A protein surface made of strands and loops poses a problem of mixed chemistry. Nonpolar side chains lie among hydroxyl groups, charges and exposed backbone, and a binder that covers them must compensate each polar group for the water it displaces. Here the surface belongs to a flagellar brake protein from Aliivibrio.

The target sequence is: MTSVSLSTDQNVLNKMDIGSRVIIEVTCPNGQSAQANSQLIGFKKGHYVFIEYPSSPPLEFNKIYLEGADVTFRAITNTTHCDVIAFKTTIHSVIYRPMEMICLHAPSSITMKPIRTHRRIESKFSCNLSVNEQNLTGVMRDFSFGGCAIALPSKLSPDSLLNKKIALTIEIESLEPISVRGEIKNIDVKESQSKIGVMFDTDGISESELQTLHHQCVLKGWDKQ

The starting minibinder, of 87 residues, is: HSLMQRLAILERYVANAPNDDAAVFFVKVAIENVADEFGIDLDDPDSRADGGDPALRAAAREQLRSMRSKTDSPRARQLVDDFLRRL

Backbone model:
Amino acid sequence: MTSVSLSTDQNVLNKMDIGSRVIIEVTCPNGQSAQANSQLIGFKKGHYVFIEYPSSPPLEFNKIYLEGADVTFRAITNTTHCDVIAFKTTIHSVIYRPMEMICLHAPSSITMKPIRTHRRIESKFSCNLSVNEQNLTGVMRDFSFGGCAIALPSKLSPDSLLNKKIALTIEIESLEPISVRGEIKNIDVKESQSKIGVMFDTDGISESELQTLHHQCVLKGWDKQ
Amino acid sequence: HSLMQRLAILERYVANAPNDDAAVFFVKVAIENVADEFGIDLDDPDSRADGGDPALRAAAREQLRSMRSKTDSPRARQLVDDFLRRL
Repeated sequence: MTSVSLSTDQNVLNKMDIGSRVIIEVTCPNGQSAQANSQLIGFKKGHYVFIEYPSSPPLEFNKIYLEGADVTFRAITNTTHCDVIAFKTTIHSVIYRPMEMICLHAPSSITMKPIRTHRRIESKFSCNLSVNEQNLTGVMRDFSFGGCAIALPSKLSPDSLLNKKIALTIEIESLEPISVRGEIKNIDVKESQSKIGVMFDTDGISESELQTLHHQCVLKGWDKQ
Repeated sequence: HSLMQRLAILERYVANAPNDDAAVFFVKVAIENVADEFGIDLDDPDSRADGGDPALRAAAREQLRSMRSKTDSPRARQLVDDFLRRL
């Protein structure tokens, strides 16, 4: 699906900072597909985009197979609106010295899609919760800039937990878990499950951590498209 | 593969589930993750896996069987058995 904005203007790449997080999805010649986290090194507009070789690459990443592979590139801009830059291209080469890098062909077109910070994004992140010295497990069903909803297989007692501080650890495969602090603002108990609404503390999650959650949802196909 | 890492986390949750409802809850979450990967619409009872990486699908089947073995919950086991027919 084409984004809100499609551009052939290579100056859109300027919206990314050196070192910004990039997610690539590679289709290897043997038909295997794999995604990896990387960082932007730089670009020469109209010619190449350079990224670091992933430090924890999936097993499917065989350096011999990468040259010529199809790649979907996604990154979040350095603007306050956290737009997504995306494009498809192919890997030109893998560079080994002075450091390991992947050289991509410059894209022919670049998609830029705004992320609206007030909308709730559906998710399936596993998470651990700590409240009143209890440790619980659940699934984050959605999140926004200011909060999230977590489903748990436990009947919670609203009287004892409403407005309590909560610590969350969001488990994201291949990445360091994200620690979040917040406050429980609503509890809905049905049968043997509970759904809690959490409002994030002001410094309870960073903008870059929220961007990571958004990016992971897009990659996993969890967002509504 | 990220699916397999997510399933490993969920298997740990199923193994440590304190009761039948918790086991069912986390098994349902695991099924959702696999269904998303292989394009299975859980709301359509005729929807089945169509295509995808055969090696990944085989690995997911084995992980779901392992998860099934980590619980005594008949309901959770039945959910896995029913879903495996569609995968």

Every structure and every effect on binding described here comes from computation rather than experiment. Each mutant is compared with the baseline, the best design so far. The first baseline is the starting design, which cannot be placed reliably on the target.

With L10Y, in the binder's first helix, the complex is likely looser than with the baseline. Neither design has a dependable binding position, so contacts cannot explain the difference.

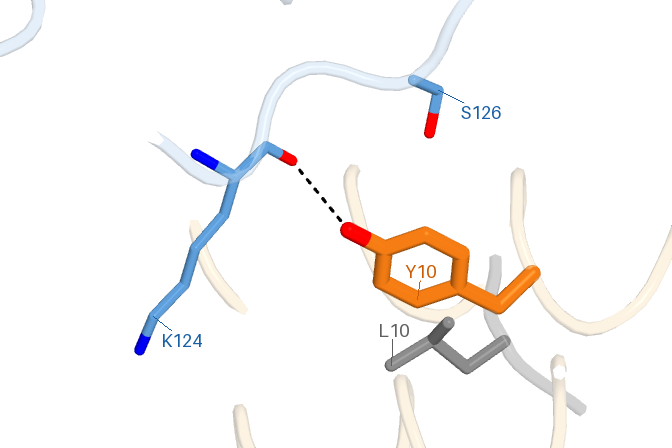
L10Y near target K124 and S126, with the old side chain gray, the new one orange and target residues blue. Throughout, dashed lines are the polar contacts of just the one model drawn; the discussion ignores those that don't recur across predictions.

Following R6T, also in the first helix, the binder is predicted to bind more weakly. A long cation gives way to a short, branched side chain less suited to helices, but the docking remains too uncertain to assign a cause.

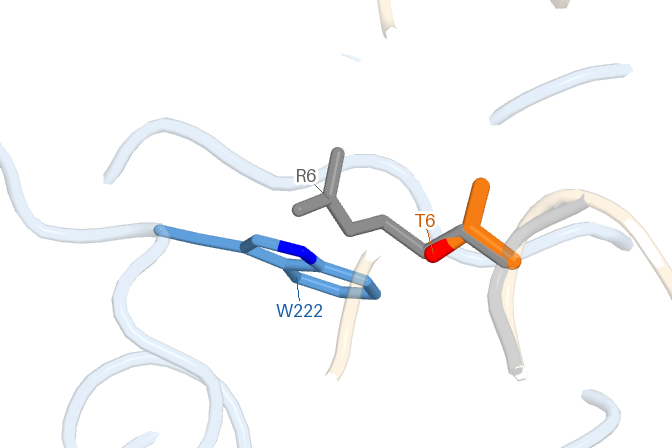
R6T with target W222, the old binder laid onto the new pose.

E32Q, in the second helix, is predicted to make a poorer binder. The mutation removes a negative charge while preserving shape, though again no trustworthy contacts are available.

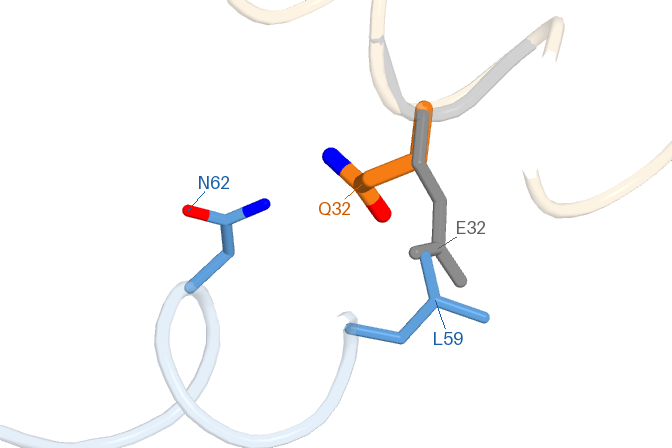
E32Q with target L59 and N62, the old binder laid onto the new pose.

As a result of Y13N, in the first helix, predicted affinity is gained. The binder now takes a defined position, with N13 just grazing target S126 and T137. The tyrosine ring may have been too bulky to let the helix settle against these strands. This mutant becomes the baseline.

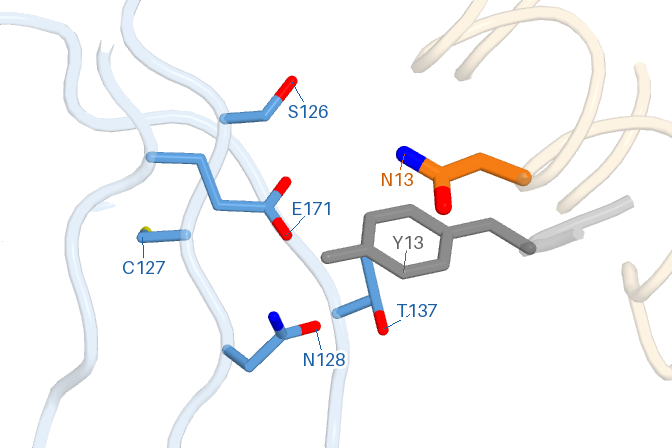
Y13N with target S126, N128, T137 and E171.

Repeating L10Y on this baseline likely gives much better binding. Leucine only brushes target S126, whereas tyrosine hydrogen-bonds to the backbone of target K124. Elsewhere, binder N13 gains a hydrogen bond to target S126, and binder I9 and F26 come to rest against target E173 and G138, respectively.

The same mutation is unfavorable in the starting design, which suggests that the new hydroxyl pays off only once position 13 permits a close approach. The baseline now carries Y13N and L10Y.

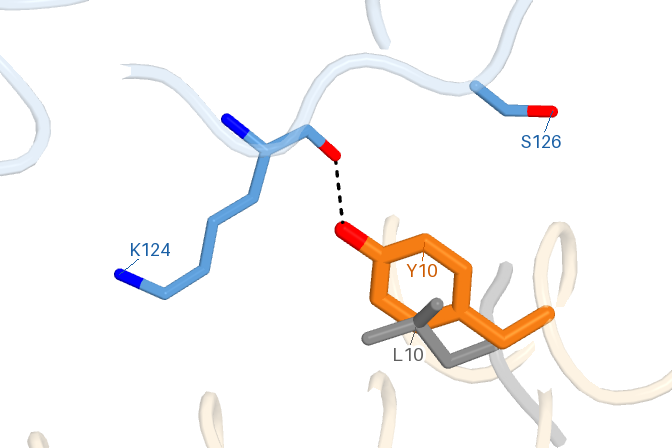
L10Y with target K124 and S126.

The D36W mutant is expected to bind about as well as the baseline. On the second helix, D36 forms a salt bridge with target K124. Tryptophan instead hydrogen-bonds to the backbone of target K220 and lies against G221 and W222. The exchange appears roughly even, and D36 stays.

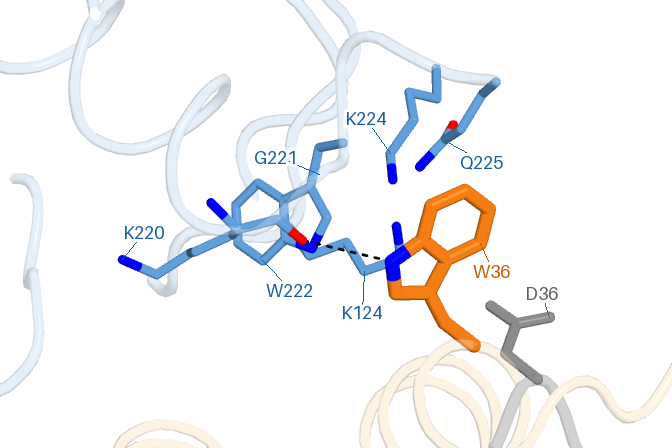
D36W with target K124, K220, G221 and W222.

The complex bearing E32R is likely far looser. In the baseline, binder E32 forms a salt bridge with target R141, while the mutant has no reliable placement. Reversing the charge presumably turns attraction into repulsion.

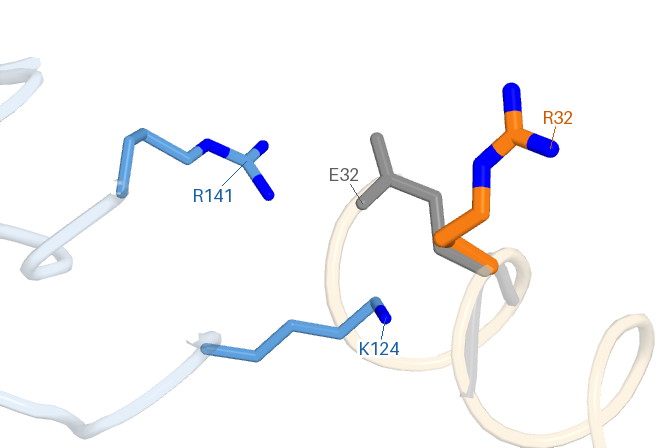
E32R laid onto the earlier pose, with target K124 and R141.

Following R6K, modelled binding is weaker. Arginine forms a salt bridge with target E173 and contacts K220 and W222, despite the like charge on K220. Lysine keeps only the packing against E173. Positive charge alone seems insufficient without arginine's reach and broad guanidinium group, which threonine also lacks.

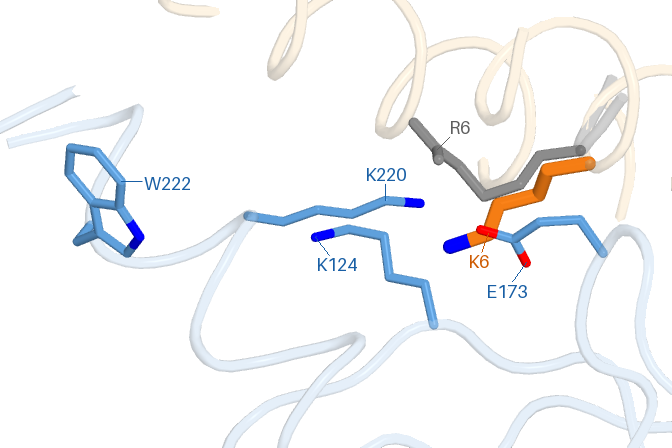
R6K with target E173, K220 and W222.

D21W is predicted to leave the design a poorer binder. Both side chains at this second-helix position rest against target S192, so the contacts do not explain the loss. The large ring finds no additional partner.

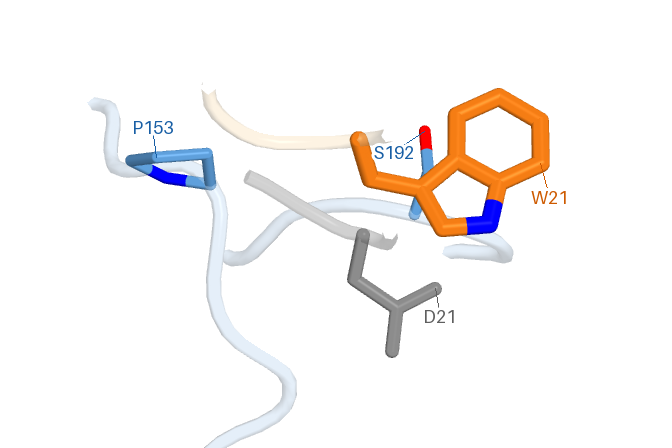
D21W with target P153 and S192.

As a result of I9V, much predicted affinity is lost. From the first helix, isoleucine lies against target E171 and E173, whereas valine scarcely reaches S126 and E171. Glutamates offer nonpolar carbons beneath their charged tips, and valine is probably too short to cover them.

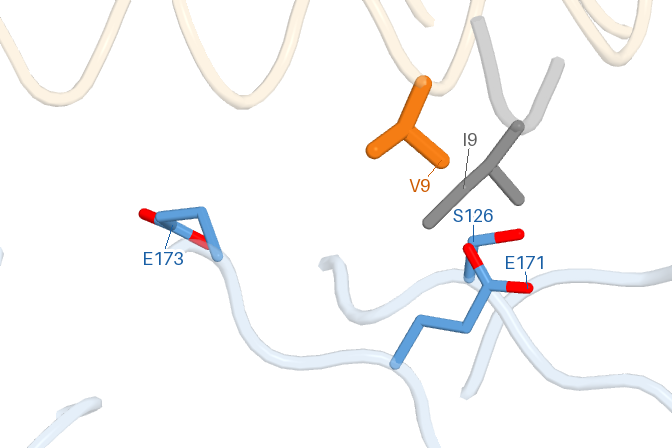
I9V with target S126, E171 and E173.

For F26I, the likely result is much worse binding. The phenylalanine, on the second helix, covers target T137, G138 and P153, and without it the docking becomes uncertain. A flat ring plausibly fits the shallow surface around glycine and proline better than a branched chain does.

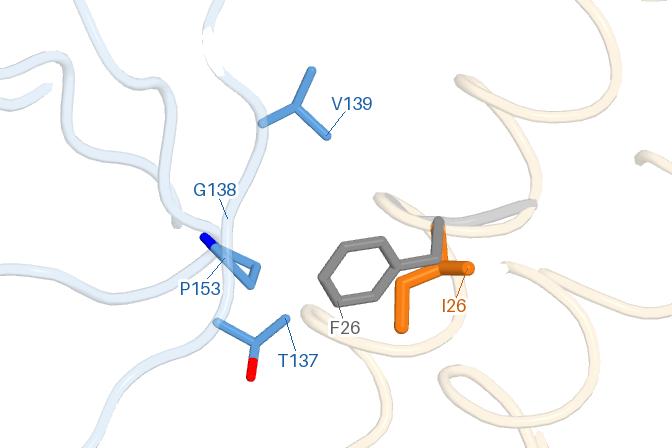
F26I laid onto the earlier pose, with target T137, G138 and P153.

The Q5I mutant is expected to bind far less tightly. Both residues contact target E173 from the first helix, but only glutamine hydrogen-bonds to S174. This polar loop appears to reward an amide over extra hydrocarbon.

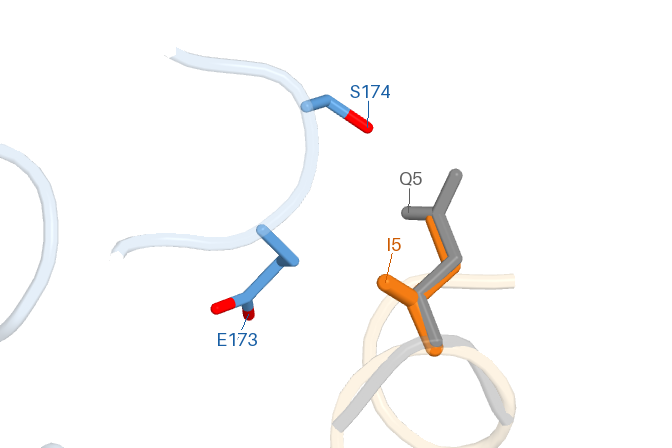
Q5I with target E173 and S174.

With N13H, the complex is likely much looser. Histidine retains the hydrogen bond to target S126, adds another to E171 and presses against T137, but binder F26 loses contact with target G138. The larger side chain may prop the surfaces apart, so that local gains cost packing elsewhere.

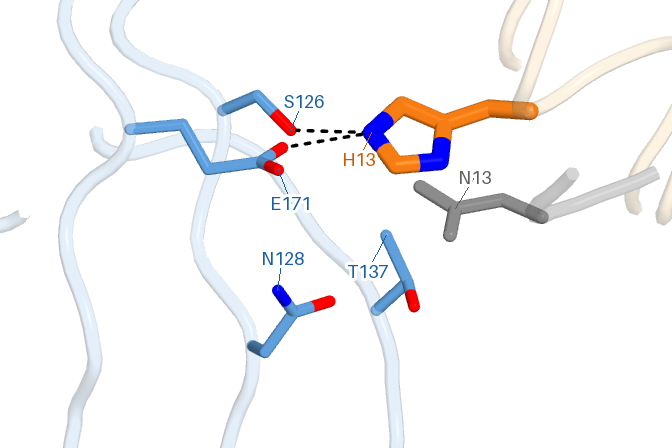
N13H with target S126, T137 and E171.

Following E32Y, the binder is predicted to bind far more weakly. Tyrosine cannot reproduce the salt bridge to target R141, and no convincing binding position remains. Aromatic rings can stack on arginine, but that seems no substitute here.

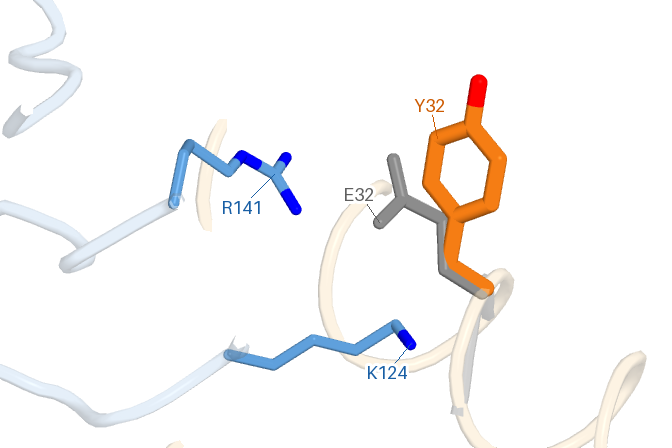
E32Y laid onto the earlier pose, with target K124 and R141.

N13M is predicted to make a much poorer binder. Methionine lacks the amide that bonds to target S126, and the mutant cannot be placed with confidence. Tyrosine, histidine and methionine are all larger than asparagine, which points to limited room at this position.

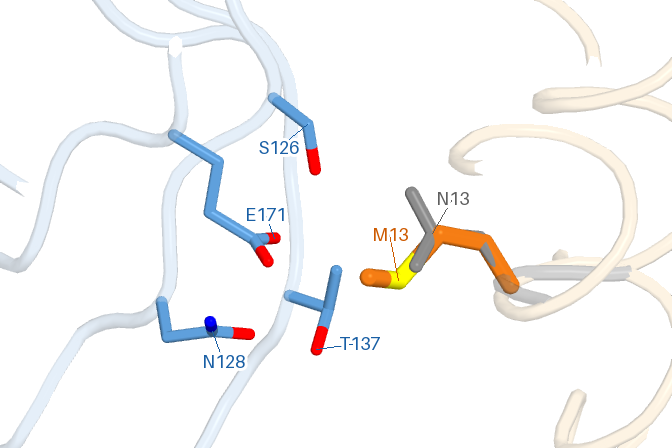
N13M laid onto the earlier pose, with target S126, T137 and E171.

As a result of E32L, computed affinity falls sharply. Leucine offers target R141 no charge, and the binding position is again unresolved. Since amide, cationic, aromatic and aliphatic replacements all fare worse, the carboxylate is probably what matters.

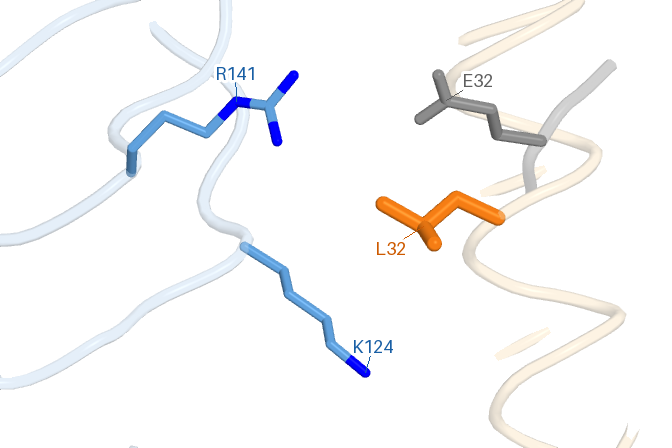
E32L with target K124 and R141.

For A22L, the prediction is much worse binding. The alanine methyl, on the second helix, sits against target P153, while the leucine mutant has no dependable placement. There is probably no space for a larger group.

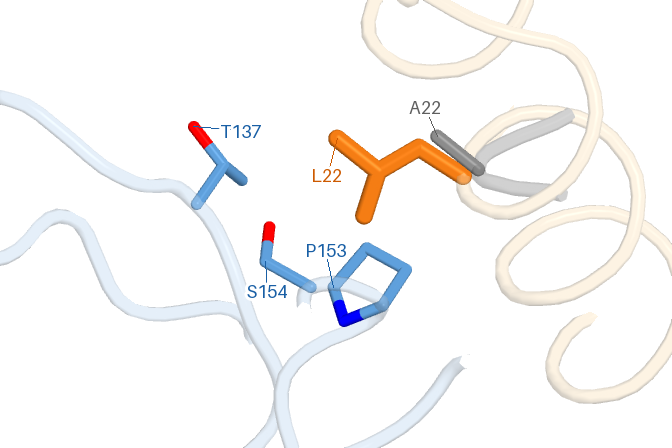
A22L laid onto the earlier pose, with target T137, P153 and S154.

The N33H mutant is expected to bind more tightly than the baseline. From the second helix, asparagine only skims target K124 and W222. Histidine lies against both and hydrogen-bonds to the K124 backbone. Binder Y10 also gains a hydrogen bond to the backbone of target S126 and packing against S126 and V139.

In exchange, binder R6 loses contact with target W222, and binder I9 with target E173. The imidazole seems to fill a gap and reseat the binder in favor of the strands. N33H is kept.

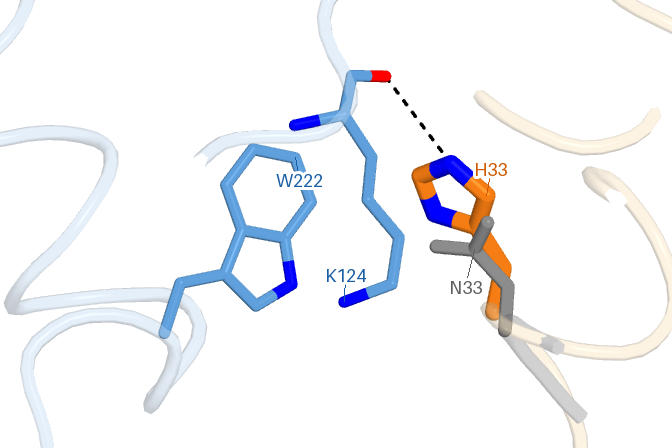
N33H with target K124 and W222.

The best design combines L10Y, Y13N and N33H. It has a confidently modelled interface and is predicted to bind far better than the start.

Its sequence is: HSLMQRLAIYERNVANAPNDDAAVFFVKVAIEHVADEFGIDLDDPDSRADGGDPALRAAAREQLRSMRSKTDSPRARQLVDDFLRRL

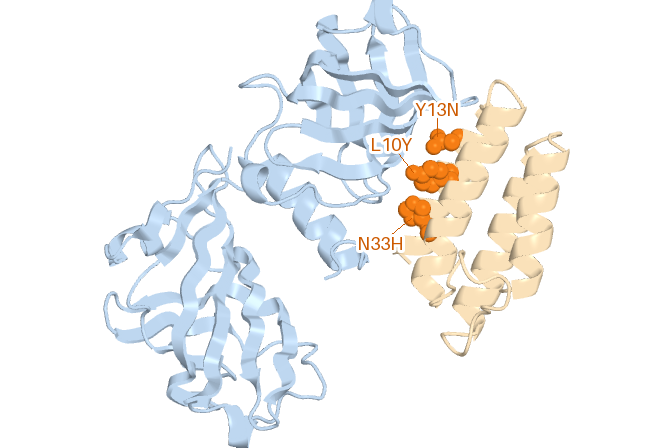
The final complex, with the target pale blue, the binder pale orange and the side chains changed by L10Y, Y13N and N33H as orange spheres.

Against this target, the predictions favor a binder whose first helix offers a small amide at position 13 for target S126, together with a tyrosine at 10 that reaches the target backbone. Toward target E171 and E173, they favor glutamine at 5, arginine at 6 and the full length of isoleucine at 9.

On the second helix, they favor a small residue at 22 and an aromatic ring at 26 around target P153, a carboxylate at 32 for target R141, and histidine at 33 for target K124 and W222. Binder F25 and V29 cover target V139, although no mutant tests them, and position 36 accepts either aspartate or tryptophan. The changes to avoid, by these predictions, are added bulk at 13, 21 or 22, shorter side chains at 6 or 9, and loss of the amide at 5, the ring at 26 or the negative charge at 32.